The binder covers a mixed surface on an Amphi-Trp domain-containing protein from Pseudomonadota: part of a helix, a pair of strands joined by a short charged loop, and a loop region near the N-terminus. The target sequence may represent just one domain of the protein.

Target: MKSNTRFRHESLQDQKSIVSLLESISSGLAKGKISLEDEKGELIMSPQGLLRFKVSANKDDGQNKLNIRISWQDDPNLSEERNLKISD

The binder is an antibody Fv, which begins with no confidently placed position on the target.

Starting design: VH: QVQLVQSGAEVKETGESLNISCKVSGNDFDQRILSWVRQMPGNGLEWMGRIFPILSSINYRPSFQGHVTISADKSTSTAYLQWRSLKASDTAMYYCARTVPIDDKKNGVTGRKMIWGQGTMVTVSS VL: EIVMTQSPLTLPVTPGAPASISCRSSQSVVNENGLNRLDWYLQKPGQSPQLLIYLASYRFSGVPDRFSGSGSGTDFTLKISRVEAEDVGVYYCMQQLETIDFGQGTRLEIK

Backbone model:
């Protein structure tokens, strides 16, 4: 049984730094391994299968937000060796 | 496998400047935290500070703030530890150490390991 | 800054005998995920430190199973069930909650 594991990071970054961070995430997605790290913690994530991709954006009186969410489930059959049962 | 190769031993006099280096292999230099650790003769390990290049973030142990400067050059994958004016008490072995995550899939946790350079011996005579 | 206190500072051990090293932190090293940010390193003579135990109790790959770590919060223990000649060196506990702090080191000697 896994407990909830969180990695949270907040910082102010210029556009160039944000681009560098996103390029690192993109590379991790391509390799199937995303390694997140800062001074307080670390987390490795292994994207697999189909990834749900959600984008939302908001412009509200000079406040702008861009949210990108990528989610997936681990394949339990690949992670755990389970017997296949087939019924008529 | 990541390797950290430090510059060679230094023999210096009090008041001189010094810059020692730590070159990191691989193509993810700026994405990991790199620390400098001092070991004075006959003594234990003492963390001096760290740099996280992708965030342009540098933190020092307060006792080293203002005495040393930590920096990095992303284009050469090299971190630096610099003194403007050495003291005799700076005589020590200096290690660079870089974090690498440990993916413990069995336990469902992520650990963190430091990978260490070979050390740079600095001797400061008065 | 978290003060890490090791005991004993020198540990002479007969070959084959068990060994135990204590590490106490001045404040909790538990992170938001409930994990103890406490690692054990061994520095063999003339070498850079090498990882033995991470997150208080997980043995790093390739480390012999005679090494085990336990404890939580502020009190931690490294045990060696049967000391061998190759185990000689200085053992450090290290906290990595936000900053890094090392214990004073425990020098293990064969007597």
């Amino acid at each position: 049984m896994k407990s909830n594991t969180r990695f949270r990071h907040e910082s102010l970054q210029d556009q160039k730094s944000i681009v560098s961070l996103l390029e690192s995430i993109s590379s991790g997605l391509a390799k199937g391994k995303i390694s997140l790290e800062d001074e307080k913690g670390e987390l490795i994530m292994s994207p697999q299968g189909l990834l749900r991709f959600k984008v939302s954006a908001n412009k509200d009186d000079g406040q702008n937000k861009l949210n990108i969410r990528i989610s997936w489930q681990d394949d339990p059959n690949l992670s755990e060796e389970r017997n296949l049962k087939i019924s008529d | 496998q990541v390797q950290l190769v430090q510059s060679g031993a230094e023999v210096k006099e009090t008041g001189e400047s010094l810059n020692i280096s730590c070159k990191v292999s691989g193509n993810d230099f700026d994405q990991r935290i790199l620390s400098w650790v001092r070991q004075m003769p006959g003594n234990g390990l003492e963390w001096m500070g760290r740099i996280f290049p992708i965030l342009s973030s540098i933190n020092y142990r307060p006792s080293f703030q203002g005495h040393v400067t930590i920096s990095a050059d992303k284009s050469t994958s090299t971190a630096y530890l610099q003194w403007r004016s050495l003291k005799a008490s700076d005589t020590a072995m200096y290690y660079c150490a870089r974090t690498v995550p440990i993916d413990d899939k069995k336990n469902g946790v992520t650990g963190r390991k430091m990978i260490w350079g070979q050390g740079t011996m600095v001797t400061v005579s008065s | 800054e978290i003060v890490m206190t090791q005991s004993p500072l020198t540990l002479p051990v007969t070959p084959g005998a068990p060994a135990s090293i204590s590490c106490r932190s001045s404040q909790s090293v538990v992170n938001e995920n409930g994990l103890n940010r406490l690692d054990w390193y061994l520095q063999k003579p003339g070498q850079s430190p090498q990882l033995l135990i991470y997150l208080a109790s997980y043995r790093f790959s390739g480390v012999p199973d005679r090494f085990s770590g336990s404890g939580s919060g502020t009190d931690f223990t490294l045990k060696i069930s049967r000391v061998e000649a190759e185990d000689v060196g200085v053992y450090y506990c290290m906290q990595q909650l936000e900053t890094i702090d090392f214990g004073q080191g425990t020098r293990l000697e064969i007597k």

Heavy-chain residues carry the prefix H:, light-chain residues carry L:, and residues with no prefix belong to the target. Numbering runs sequentially along each chain and follows no antibody scheme. All structures and effects come from comparing computer predictions, and none is measured. Each mutant is made from, and compared with, the best design so far, called the current lead.

Problem: L:Leu35 lies in CDR-L1, with no reliable contacts to report in the starting design. Up, down or flat: how does L:Leu35Asn affect predicted binding?

Solution: Flat. The asparagine has no consistent partner on the target, which may be why trading a hydrophobic side chain for a polar one matters little. The starting design remains the current lead.

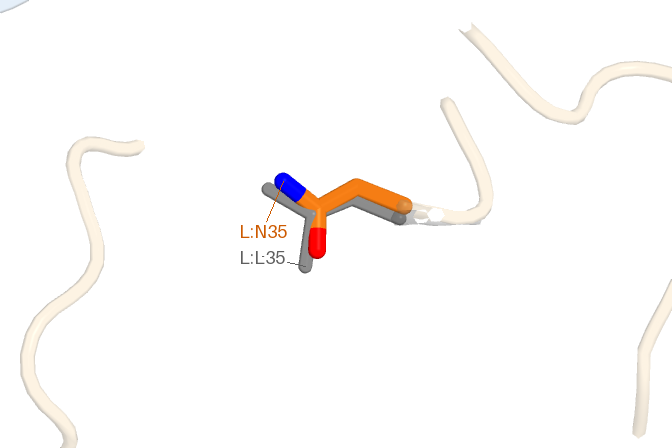
L:Leu35Asn has no target residue near enough to draw; close-ups show the old side chain in gray, the new one in orange and target residues in blue. Each close-up shows one of several predicted models, with close polar atoms joined by dashes; only those that persist from model to model count as bonds in the text.

Problem: H:Asp103 sits in CDR-H3, its partners likewise uncertain. If H:Asp103Ile were the only difference from the current lead, would predicted binding remain the same?

Solution: No, it would decrease. The mutant cannot be placed with confidence either, so contacts offer no explanation. The aspartate stays.

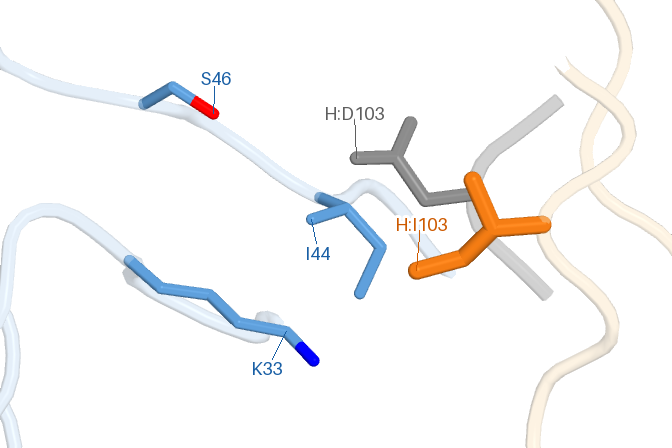
H:Asp103Ile is shown with target Lys33, Ile44 and Ser46.

Problem: H:Pro101, also in CDR-H3, has no contacts that can be trusted in the current lead. What is the predicted binding consequence of H:Pro101Leu?

Solution: Improvement. The binder now has a credible placement, with the leucine resting against Ser35, Glu42 and Ile44 on the target's strands. Leucine probably supplies the nonpolar reach to cover Ile44 and the stem of Glu42, and removing the proline ring may also free the loop's backbone. This mutant becomes the current lead.

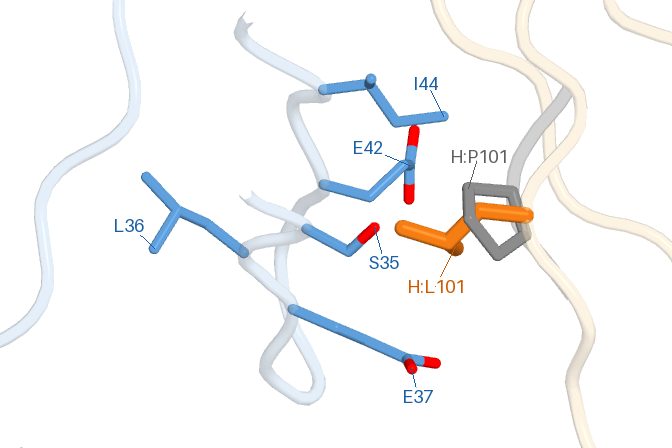
H:Pro101Leu is shown with target Ser35, Leu36, Glu37, Glu42 and Ile44.

Problem: In CDR-L1, L:Asn33 lies against Thr5 and forms a hydrogen bond to the backbone of Arg6. Is L:Asn33Lys expected to keep, gain or lose binding?

Solution: It is likely to lose binding, and the model no longer settles on a placement. A compact amide suits a backbone hydrogen bond, whereas lysine is long and brings positive charge to an already basic stretch of the target. Either could contribute, and the mutation is dropped.

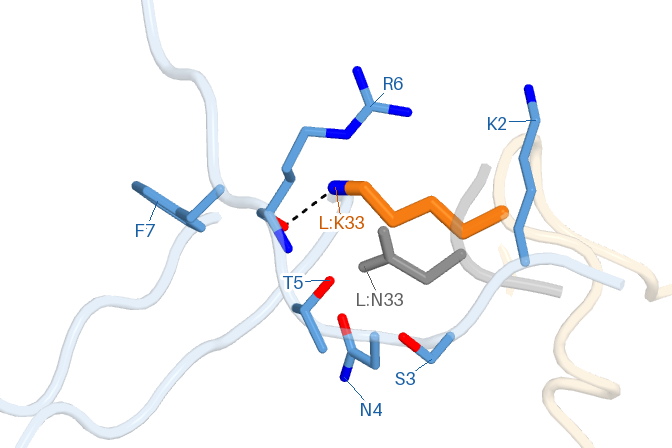
L:Asn33Lys is shown with the target's N-terminal stretch, including Asn4, Thr5 and Arg6.

Problem: In the current lead, H:Asp103 touches Ile44. Is predicted binding lower or higher after H:Asp103Glu?

Solution: Lower. The glutamate keeps the Ile44 contact and even adds a salt bridge to Lys33, so the contacts do not account for the decline. An extra ion pair is no guarantee of a better design, and the current lead stands.

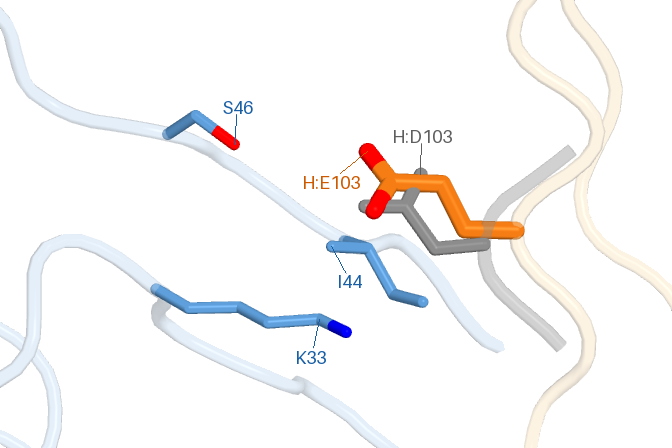
H:Asp103Glu is shown with target Lys33, Ile44 and Ser46.

Problem: H:Tyr103 would put an aromatic ring where the aspartate meets Ile44. Does H:Asp103Tyr send predicted binding up or down, or leave it flat?

Solution: Down. The mutant's position on the target becomes uncertain. Isoleucine, glutamate and tyrosine differ in chemistry but are all larger than aspartate, which suggests that this part of the loop prefers a short side chain. The aspartate is retained.

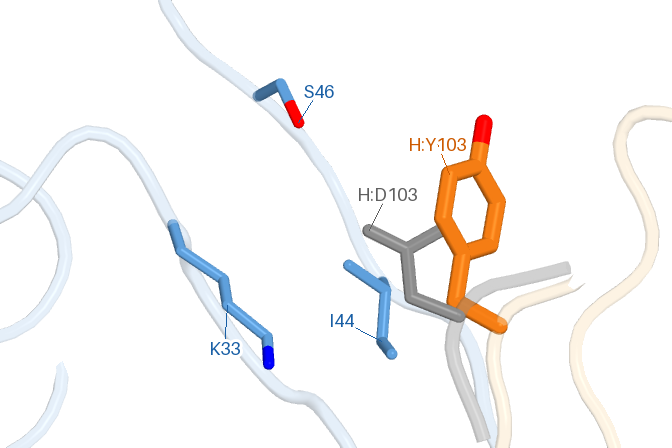
H:Asp103Tyr is shown with target Lys33, Ile44 and Ser46.

Problem: H:Gly111 in CDR-H3 only grazes Glu42. With H:Gly111Ala as the sole change, would predicted binding stay the same?

Solution: No, it would increase. The alanine still only brushes Glu42, but its surroundings shift. H:Thr99 comes to rest on Glu37, while H:Arg112 hydrogen-bonds to the backbone of Glu39 and, through its own backbone, to Glu42. H:Arg112 gives up its bond to the Gly41 backbone, and H:Ile33 leaves Glu39.

Alanine restricts a backbone more than glycine does, so it may steady the loop in a shape that serves the neighboring arginine. The mutation joins H:Pro101Leu in the current lead.

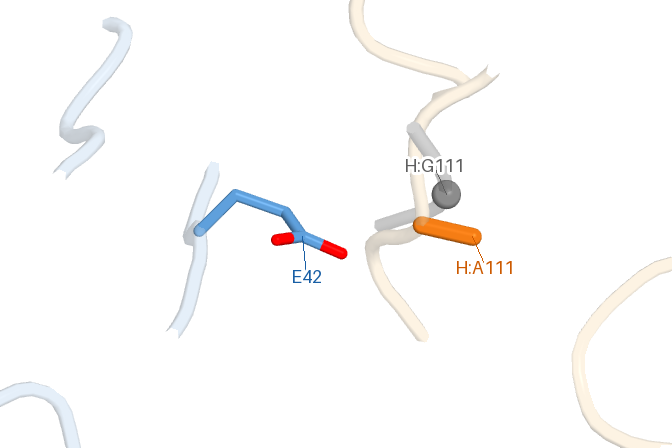
H:Gly111Ala is shown with target Glu42.

Problem: L:Asn33 still contacts Thr5 and bonds to the Arg6 backbone. What verdict describes the predicted effect of L:Asn33Gly on binding?

Solution: Decline. Glycine makes only glancing contact with Asn4 and Arg6, and both the hydrogen bond and the packing on Thr5 disappear. Since a longer side chain and no side chain both fare worse, the amide's particular fit seems to matter. The asparagine stays.

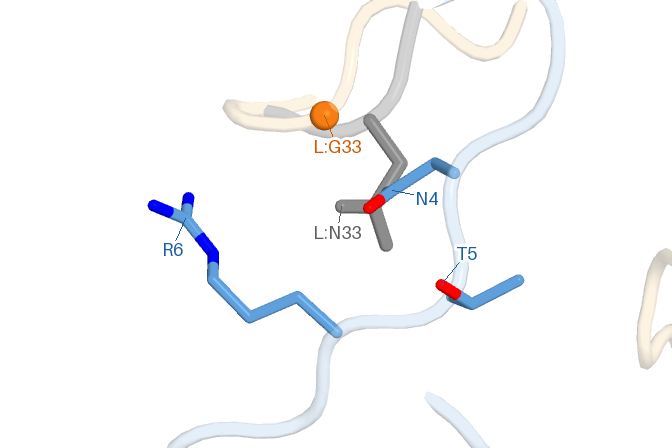
L:Asn33Gly is shown with target Asn4, Thr5 and Arg6.

Problem: The current lead now carries H:Pro101Leu/H:Gly111Ala, and H:Asp103 leans on Ile44. In this setting, should H:Asp103Ile be expected to keep, gain or lose binding?

Solution: It is likely to lose a great deal. The isoleucine still meets Ile44, and H:Leu55 picks up His9. However, H:Gln31 no longer lies against Ser24, H:Thr99 leaves Glu37, and the backbone of H:Arg112 loses its bond to Glu42. The bulkier residue may distort CDR-H3 enough to disturb distant contacts, so the mutant is set aside.

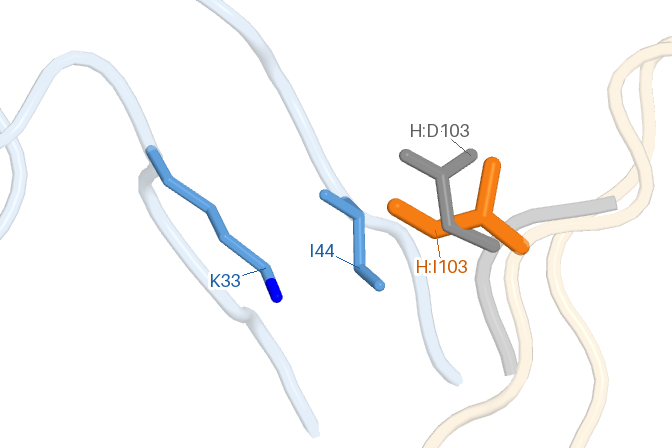
H:Asp103Ile is shown with target Lys33 and Ile44.

Problem: H:Leu101 covers Ser35, Glu42 and Ile44. Does H:Leu101Asn make predicted binding lower or higher?

Solution: Much lower, and no reliable placement remains. Asparagine is near leucine in size but polar. Its poor showing suggests that leucine's advantage over proline owes much to nonpolar packing, beyond any freeing of the backbone. The leucine is kept.

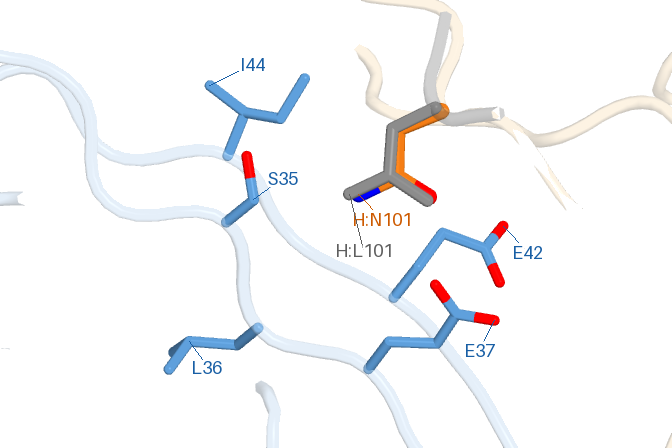
H:Leu101Asn is shown with target Ser35, Leu36, Glu37, Glu42 and Ile44.

Problem: H:Arg112 in CDR-H3 forms salt bridges with Glu37 and Glu42 and hydrogen bonds to the backbones of Asp38 and Glu39. It also lies against Glu42 and bonds to it through its own backbone. Is predicted binding up, down or flat with H:Arg112Trp?

Solution: Sharply down, with the binder no longer confidently positioned. Arginine can balance acidic groups while donating hydrogen bonds in several directions. The rigid, uncharged tryptophan probably cannot reproduce that network, and the arginine remains.

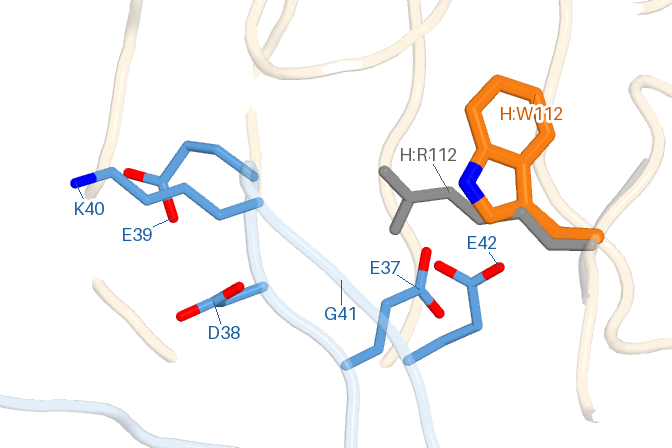
H:Arg112Trp is shown with the target segment from Glu37 to Glu42.

Problem: In CDR-H2, H:Leu55 sits against Leu21 of the target's helix. If only H:Leu55Lys were introduced, would predicted binding be unchanged?

Solution: No, it would decrease. The lysine abandons Leu21 for a salt bridge with Glu39, and H:Ser57 gains a hydrogen bond to that same glutamate. Meanwhile, packing is lost between H:Gln31 and Ser24, H:Ile54 and Ser20, and H:Ile33 and Asp38. The new polar contacts apparently do not repay the looser hold on the helix, so the current lead is unchanged.

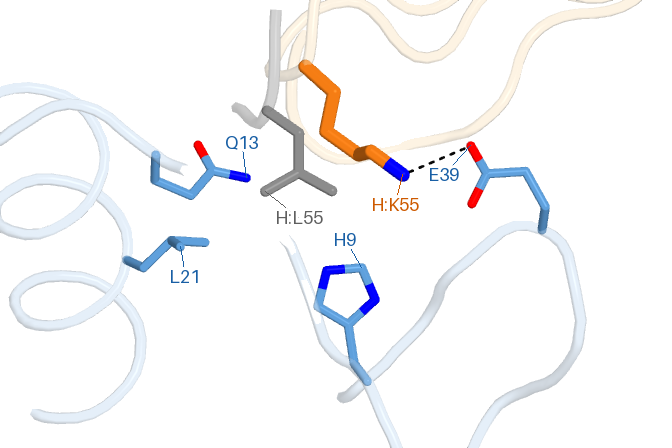
H:Leu55Lys is shown with target His9, Gln13, Leu21 and Glu39.

Problem: H:Phe52, also in CDR-H2, presses against Glu37 and Asp38. What does H:Phe52Leu do to predicted binding?

Solution: Improvement. The leucine touches only Asp38, and H:Ile33 loses its contact there, but H:Leu55 reaches His9 and H:Ser57 hydrogen-bonds to Glu39. A smaller side chain may let CDR-H2 settle more comfortably around the acidic segment. The mutation is carried into the current lead.

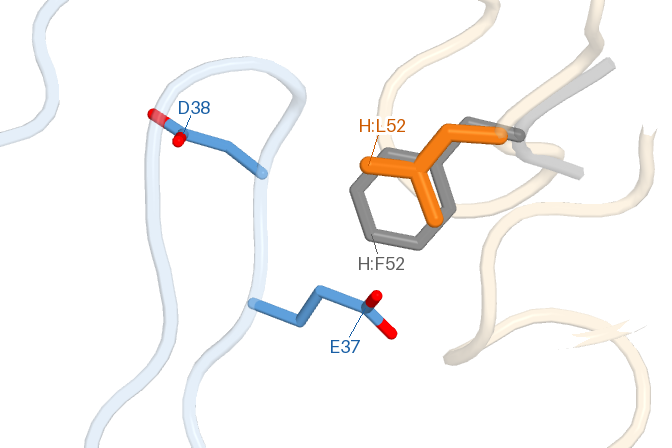
H:Phe52Leu is shown with target Glu37 and Asp38.

Problem: H:Asn107 in CDR-H3 has no lasting contact with the target. Is the H:Asn107Arg mutant expected to keep, gain or lose binding?

Solution: It is likely to keep it. The arginine finds no regular partner either. Positive charge seems to offer little when it is not placed beside the target's acidic residues, and the mutation is not adopted.

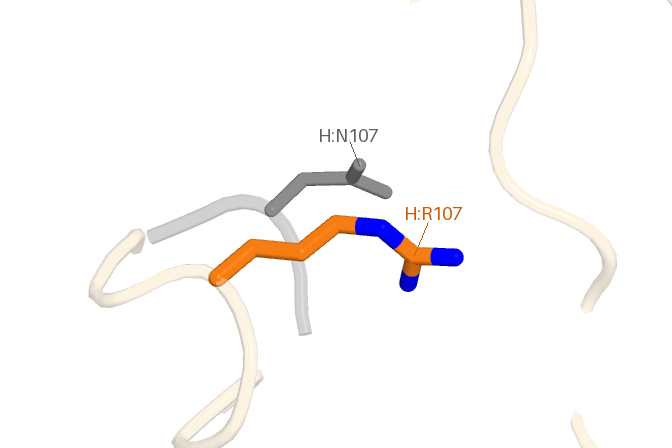
H:Asn107Arg is shown with no target residue close enough to appear.

Problem: H:Leu55 now contacts both His9 and Leu21, and its backbone hydrogen-bonds to Gln13. After H:Leu55Met, is predicted binding lower or higher?

Solution: Neither; it is essentially the same. Methionine preserves those contacts and also reaches Asp38, as does H:Ile33. Against that, H:Ser57 loses its bond to Glu39, and L:Glu98 comes close to the like charge of Glu39. These changes may roughly cancel, with methionine filling the nonpolar role that lysine does not. The leucine stays.

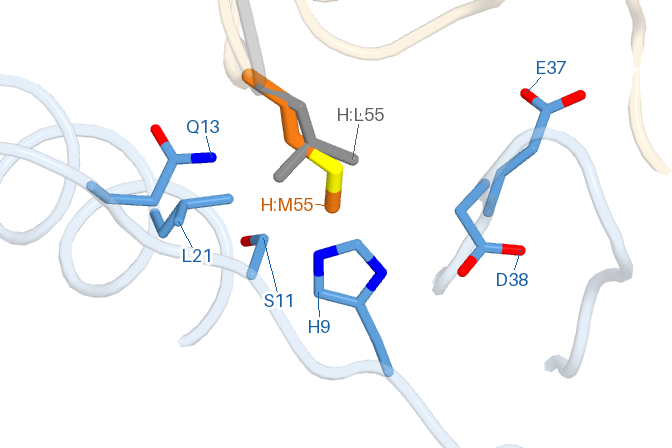
H:Leu55Met is shown with target residues including His9, Gln13, Leu21 and Asp38.

The best design overall is H:Phe52Leu/H:Pro101Leu/H:Gly111Ala. It is predicted to bind far better than the starting design, although confidence in its modelled interface is only moderate.

Final design: VH: QVQLVQSGAEVKETGESLNISCKVSGNDFDQRILSWVRQMPGNGLEWMGRILPILSSINYRPSFQGHVTISADKSTSTAYLQWRSLKASDTAMYYCARTVLIDDKKNGVTARKMIWGQGTMVTVSS VL: EIVMTQSPLTLPVTPGAPASISCRSSQSVVNENGLNRLDWYLQKPGQSPQLLIYLASYRFSGVPDRFSGSGSGTDFTLKISRVEAEDVGVYYCMQQLETIDFGQGTRLEIK

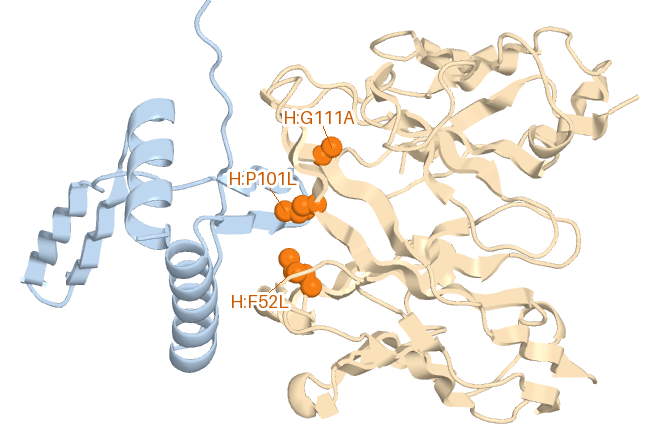
The whole final complex is shown with the target in pale blue, the binder in pale orange and the side chains that differ from the start as orange spheres.

Against this target, the predictions favor well-placed positive charge at the acidic segment from Glu37 to Glu42, flanked by nonpolar packing. Arginine at H:112 appears central, with salt bridges from H:Arg32 to Glu37 and L:Arg37 to Glu42 as untested support. Leucine is favored at H:101 over the strands, and leucine or methionine at H:55 against His9 and Leu21. Leucine is preferred to phenylalanine at H:52, and alanine to glycine at H:111. The short side chains of H:Asp103, beside Ile44, and L:Asn33, at the Arg6 backbone, are best kept.

The predictions argue against enlarging H:103, making H:101 or H:55 polar, putting tryptophan at H:112, or replacing L:Asn33 with lysine or glycine. They give no reward for changes at L:35 or H:107, which lack steady contact with the target, or for a new salt bridge gained at the expense of existing packing.